The starting design is a 74-residue helical minibinder that sits with its second, third and fifth helices against a bacteriophage CI repressor from Spirosoma, possibly a single domain of that protein.

Target sequence: MSPTVFLESLNSFFNLSNAILHQTHLDRKNTSVLGDMVGLSHNSVRNRYRNPKLWRISEIKVLADHYHLPTRSCTHMHNTLPDLVGYLQQLPSQERRKFERLSQVKTINMAKRLNDDWSLLDLEKIQSGFKQWVTK

Starting design: MDLYEQAKKAFSPEQLEILRRAAPDDETAQAKAIAFMLPEKEEDRTPAQKELYKALEEFFAKHPGGPEFLKLLQ

All structures and binding effects described here are computed predictions, not measurements.

On binder helix 2, I18 nestles among target I20, Q23, Y67 and L69, while Q15 hydrogen-bonds to the backbone of target Y67 and H68. On helix 3, F36 and M37 both lean on target L16, and K32 forms a salt bridge with target E8. Helix 5 reaches the target's first residues and its H76. Like charges meet where binder E14 approaches target D27 and where binder R45 approaches target R72. Each variant adds binder mutations to the best design so far, called the template.

True or false: the R21→K/L72→S variant binds the target less tightly than the starting design does.

Result: False; it is predicted to bind more tightly, and it becomes the template. On helix 2, K21 lies against target A19 and H22 as the arginine does, but its hydrogen bond goes to target Q23 instead of H22. On helix 5, the small, polar S72 gives up leucine's contacts with target M1 and V5 and keeps the backbone hydrogen bond to target H76. Either mutation could be responsible for the gain.

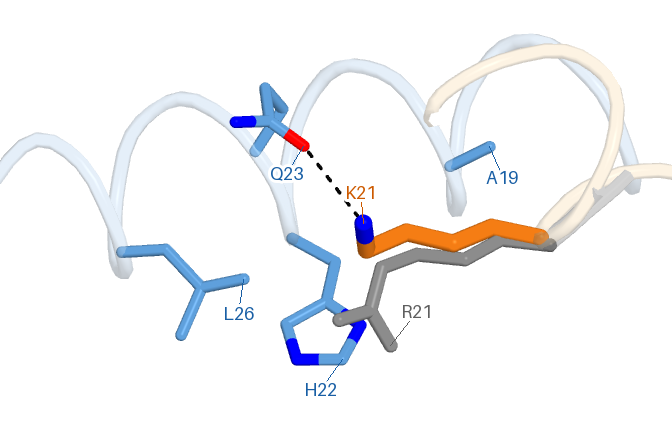
R21→K, with the old side chain in gray, the new one in orange, and target A19, H22, Q23 and L26 in blue. In every panel, a dashed line is a polar contact in that particular model; the discussion ignores those that don't recur across predictions.

Would the A33→Q variant bind more weakly than the template, or more strongly?

Result: More weakly, the prediction says, so the template stays. A33, on helix 3, has no steady target contact. Glutamine reaches target S12 and hydrogen-bonds to its backbone, but binder M37 loses contact with target L16. In this setting, the new bond may not repay the lost nonpolar packing.

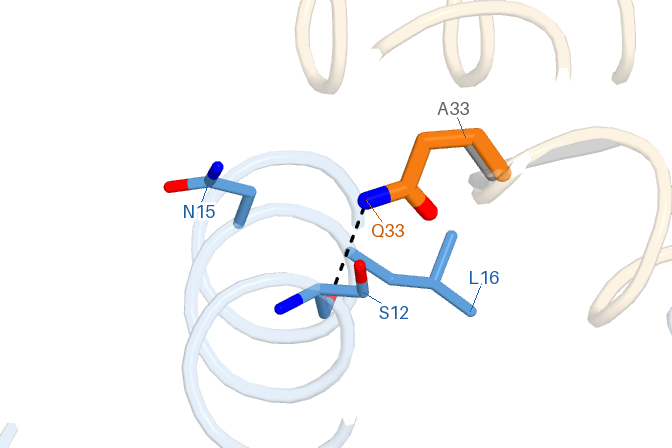
A33→Q beside target S12, N15 and L16.

How would you characterise the binding outcome of A22→L/F36→M?

Result: Impaired binding is predicted, and neither mutation is kept. On helix 2, L22 adds target A19 to alanine's contacts with N15 and L16. On helix 3, however, the F36 ring rests on target S12, S73 and H76, whereas methionine only grazes S12 and P70. Binder I18 also loses target I20, M37 loses target L16, and the K32 salt bridge breaks. A flexible chain may be a poor substitute for the flat ring, though the bulkier residue at 22 could also be at fault.

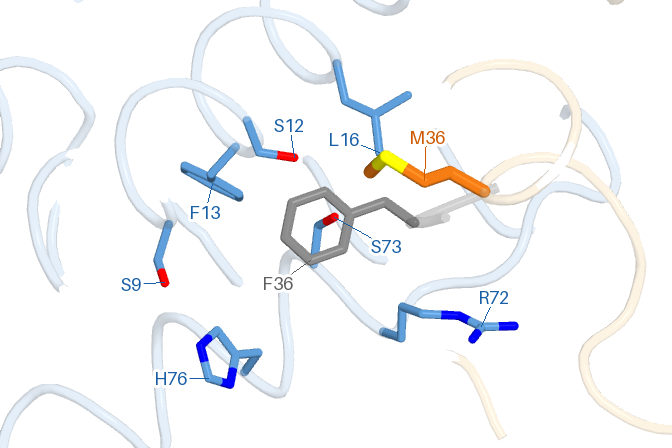
F36→M among target residues including S12, L16, S73 and H76.

Is A22→D affinity-enhancing, affinity-reducing or affinity-neutral?

Result: Affinity-reducing, as modelled, so A22 stays. Aspartate hydrogen-bonds to target S12 and still touches N15, but leaves L16. The whole binder shifts: its E40 gains hydrogen bonds to target T71 and T75, while its Q15 loses the bond to the backbone of target Y67. A charge seems poorly suited to a spot beside a leucine, and new hydrogen bonds need not make up for a disturbed fit.

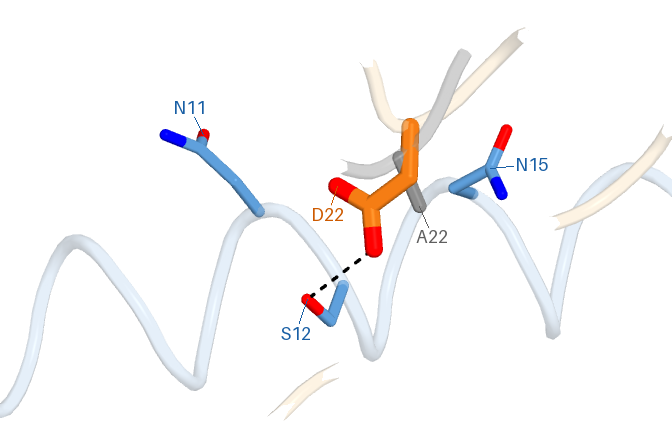
A22→D near target N11, S12 and N15, with the old binder laid onto the new pose.

True or false: E14→K loosens the template's hold on the target.

Result: False; the computed binding is tighter, and K14 joins the template. Glutamate at this helix 2 position puts a negative charge near target D27. Lysine forms a salt bridge with that aspartate while lying along target Q23 and Y67. Turning repulsion into attraction is the likely source of the gain.

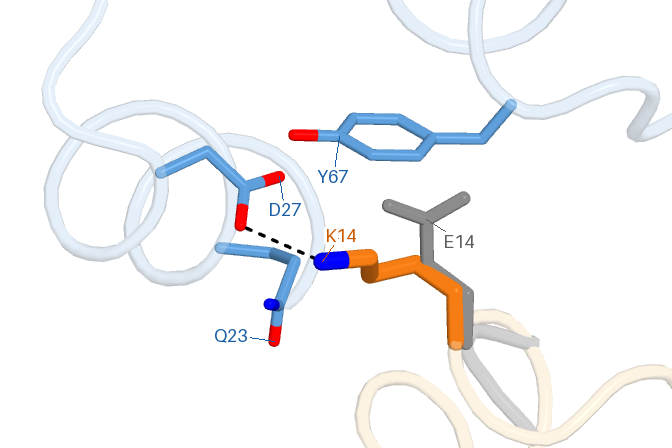
E14→K with target Q23, D27 and Y67.

Would M37→Y/F69→W weaken binding or strengthen it?

Result: It is expected to weaken binding greatly, and the template is unchanged. In the template, M37 on helix 3 touches target L16 and L69, and F69 on helix 5 touches target E8 and S9. The variant cannot be placed reliably on the target, so its contacts are unknown. Crowding by either larger side chain is a plausible cause.

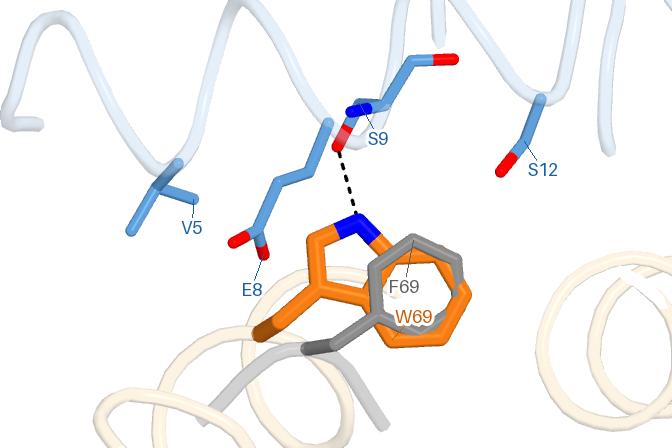
F69→W with target V5, E8, S9 and S12.

What happens to binding with A35→L/F36→Y/L73→V?

Result: Predicted binding improves, and all three mutations carry forward. L35 keeps alanine's backbone hydrogen bond to target R72, and V73 on helix 5 touches target H76 just as leucine does. Y36 preserves the ring's contacts with target S12, S73 and H76, adds L16 and R72, and hydrogen-bonds to H76. Keeping the ring while adding a hydroxyl is an attractive explanation, but no variant tests it alone.

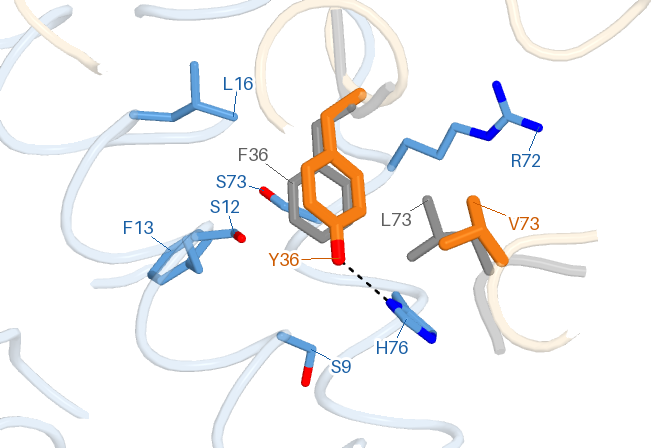
F36→Y/L73→V with target residues including S12, L16, R72, S73 and H76.

Where does K21→W/M37→I belong: affinity-enhancing, affinity-reducing or affinity-neutral?

Result: Strongly affinity-reducing in the prediction, so it is set aside. No dependable bound arrangement emerges. Tryptophan puts a bulky ring in place of the lysine that hydrogen-bonds to target Q23. Isoleucine, branched close to the backbone, may not reach target L16 and L69 as methionine does. Their effects cannot be separated.

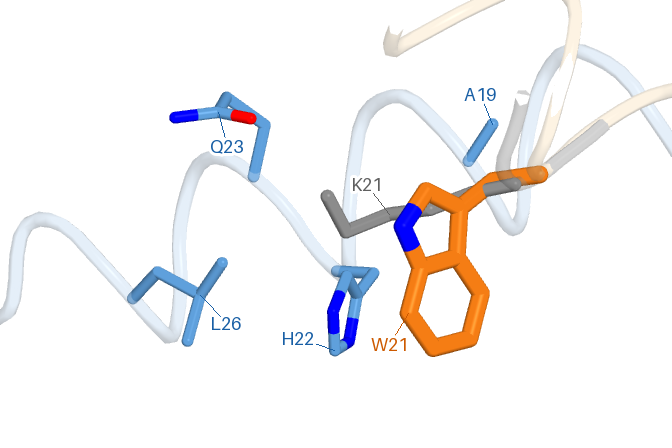
K21→W with target A19, H22, Q23 and L26.

True or false: the K14→Y/S72→T variant binds less tightly than the template.

Result: True, by a wide predicted margin, and the template stands. The K14 salt bridge to target D27 disappears, with tyrosine only brushing Q23 and D27. Binder S72 hydrogen-bonds to target H76 through both backbone and side chain in the template, whereas T72 hardly reaches it. Binder Q15 also loses its bond to target Y67. These polar losses probably outweigh a new contact between binder A22 and target N15.

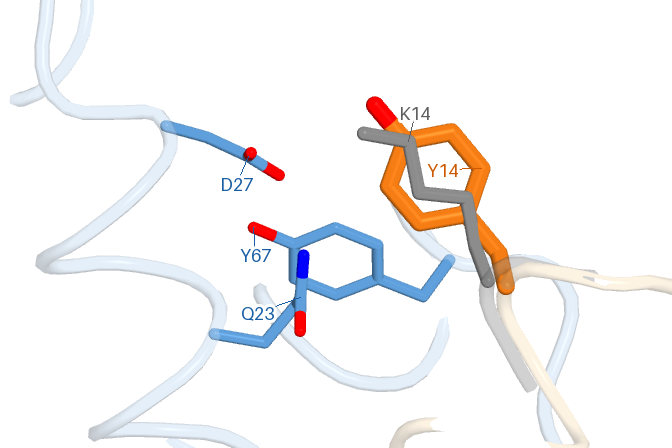
K14→Y beside target Q23, D27 and Y67.

Would you expect weaker or stronger binding from K14→Q/K21→M?

Result: Much weaker, as computed, so both lysines stay. Q14 rests on target Q23 and Y67 but has no charge to pair with D27. M21 lies against target A19, H22 and Q23 without lysine's hydrogen bond, and binder I18 slips off target I20. Both new side chains still touch the target, which suggests that covering this surface is not enough without the polar interactions.

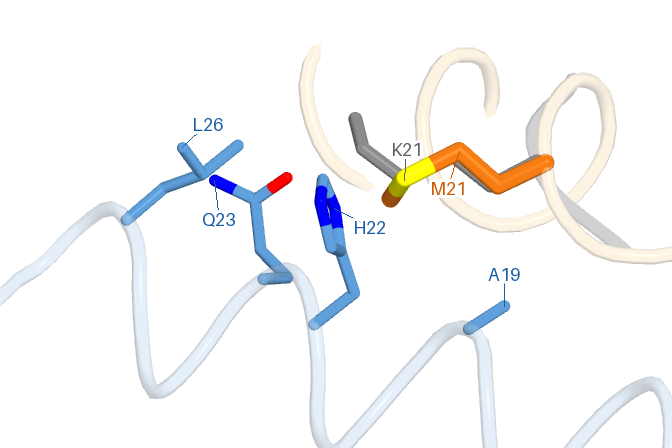
K21→M beside target A19, H22, Q23 and L26.

How would you describe the effect of A22→D/K32→P/L38→M on binding?

Result: Modelled binding is severely impaired, and nothing is kept. In the template, A22 touches target L16, while K32 and the loop residue L38 only skim the target. The variant has no trustworthy pose to inspect. Aspartate at 22 is already unfavorable alone on an earlier template, and proline may distort helix 3 because it lacks a backbone NH.

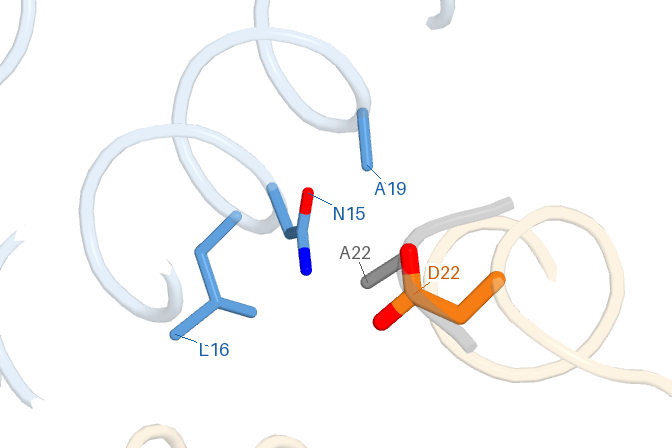
A22→D near target N15, L16 and A19, with the variant laid onto the earlier design's pose.

Does Q15→V enhance affinity, reduce it or leave it unchanged?

Result: It sharply reduces predicted affinity, so Q15 remains. Valine still touches target L69, but its short hydrocarbon side chain cannot make glutamine's hydrogen bonds to the backbone of target Y67 and H68. Binder I18 and M37 also lose target I20 and L16, respectively. The glutamine amide appears to anchor helix 2 and help seat the nearby nonpolar residues.

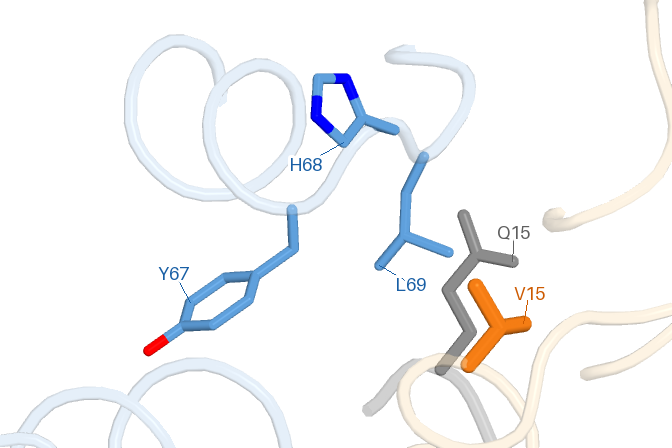
Q15→V with target Y67, H68 and L69.

True or false: K21→H/E40→W makes binding less tight.

Result: True; binding is predicted to be far weaker, and the variant is dropped. H21 stays against target A19 and H22 but lacks the hydrogen bond to Q23, and binder I18 loses target I20. In the loop after helix 3, W40 keeps glutamate's contact with target R72 and adds T75, but removes a negative charge beside that arginine. Either the lost bond or the lost charge could matter.

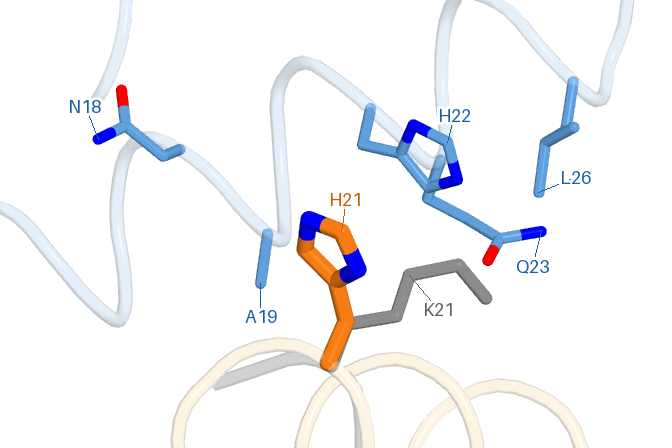
K21→H among target residues including A19, H22 and Q23.

Would the D2→S/A33→Q variant bind more weakly than the template, or more strongly?

Result: More strongly, by prediction, and it becomes the template. Position 2, in the binder's opening loop, has no steady target contact with either side chain. A33 only grazes target L16, whereas Q33 again touches target S12 and bonds to its backbone, and binder M37 again loses L16. This time binder L38 gains a backbone hydrogen bond to target R72 and A22 gains target N15, while I18 loses target A19. Since A33→Q alone is unfavorable on an earlier template, the reversal may reflect D2→S or the mutations adopted in between. The contacts do not settle which.

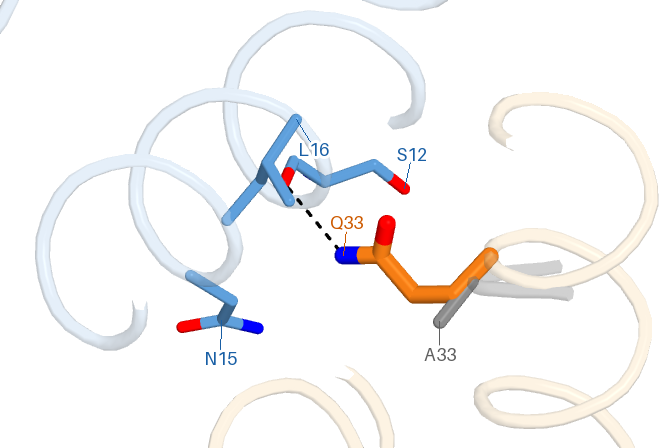
A33→Q with target S12, N15 and L16.

How does binding fare with K21→M/K32→V?

Result: It is heavily impaired in the model, so the template holds. Methionine cannot reproduce the K21 hydrogen bond to target Q23, and valine cannot reproduce the K32 salt bridge to target E8. Losing polar links on both helices 2 and 3 may be why no convincing bound pose appears.

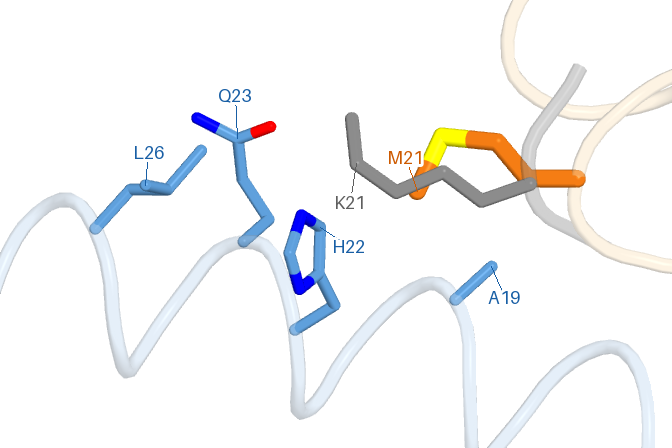
K21→M with target A19, H22, Q23 and L26.

Would you class I18→G/Q33→I as affinity-enhancing, affinity-reducing or affinity-neutral?

Result: Greatly affinity-reducing, as computed, and neither mutation is adopted. Glycine removes the side chain that fills the space among target I20, Q23, Y67 and L69, and it may also loosen helix 2. Isoleucine at 33 has no amide to bond with the backbone of target S12. The variant's placement is too uncertain to show which loss matters more.

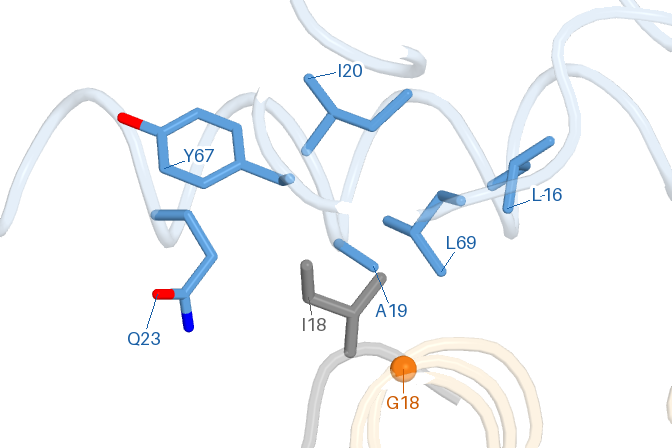
I18→G among target residues including I20, Q23, Y67 and L69.

The best design overall is the one reached with D2→S/A33→Q, which in full carries D2→S/E14→K/R21→K/A33→Q/A35→L/F36→Y/L72→S/L73→V. It is predicted to bind far better than the starting design, and its interface is modelled with confidence.

Final design: MSLYEQAKKAFSPKQLEILRKAAPDDETAQAKQILYMLPEKEEDRTPAQKELYKALEEFFAKHPGGPEFLKSVQ

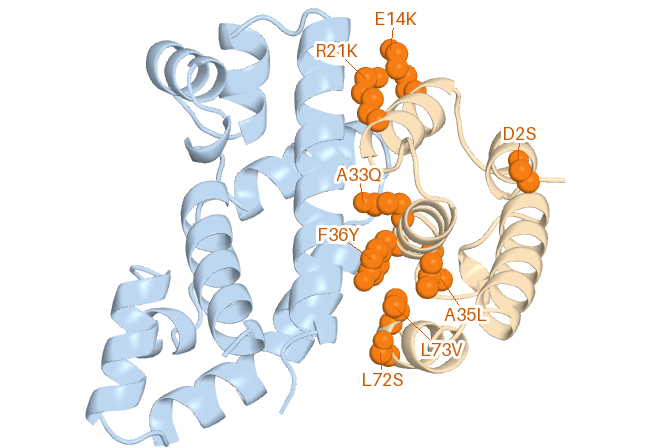
The whole final complex, with the target in pale blue, the binder in pale orange, and side chains that differ from the start as orange spheres.

Against this target, the predictions favor a nonpolar center surrounded by well-matched polar groups. The clearest evidence, from single mutations, lies on binder helix 2: a positive charge at 14 to meet target D27, glutamine at 15 to bond with the backbone of target Y67 and H68, and alanine over aspartate at 22. Combined mutations also point to a hydrophobic side chain such as isoleucine at 18 and to lysine at 21, reaching target Q23.

Elsewhere on the binder, the support comes from mutations made together. The predictions favor K32 opposite target E8, a flexible M37 against target L69, and an aromatic Y36 and a small S72 that both hydrogen-bond to target H76. Glutamine at 33 is acceptable in the final combination but is not a gain in every setting. They disfavor negative charge at 14 or 22, replacing the interface lysines with uncharged residues, enlarging 37 and 69 together, and combinations that put glycine or proline into the contacting helices.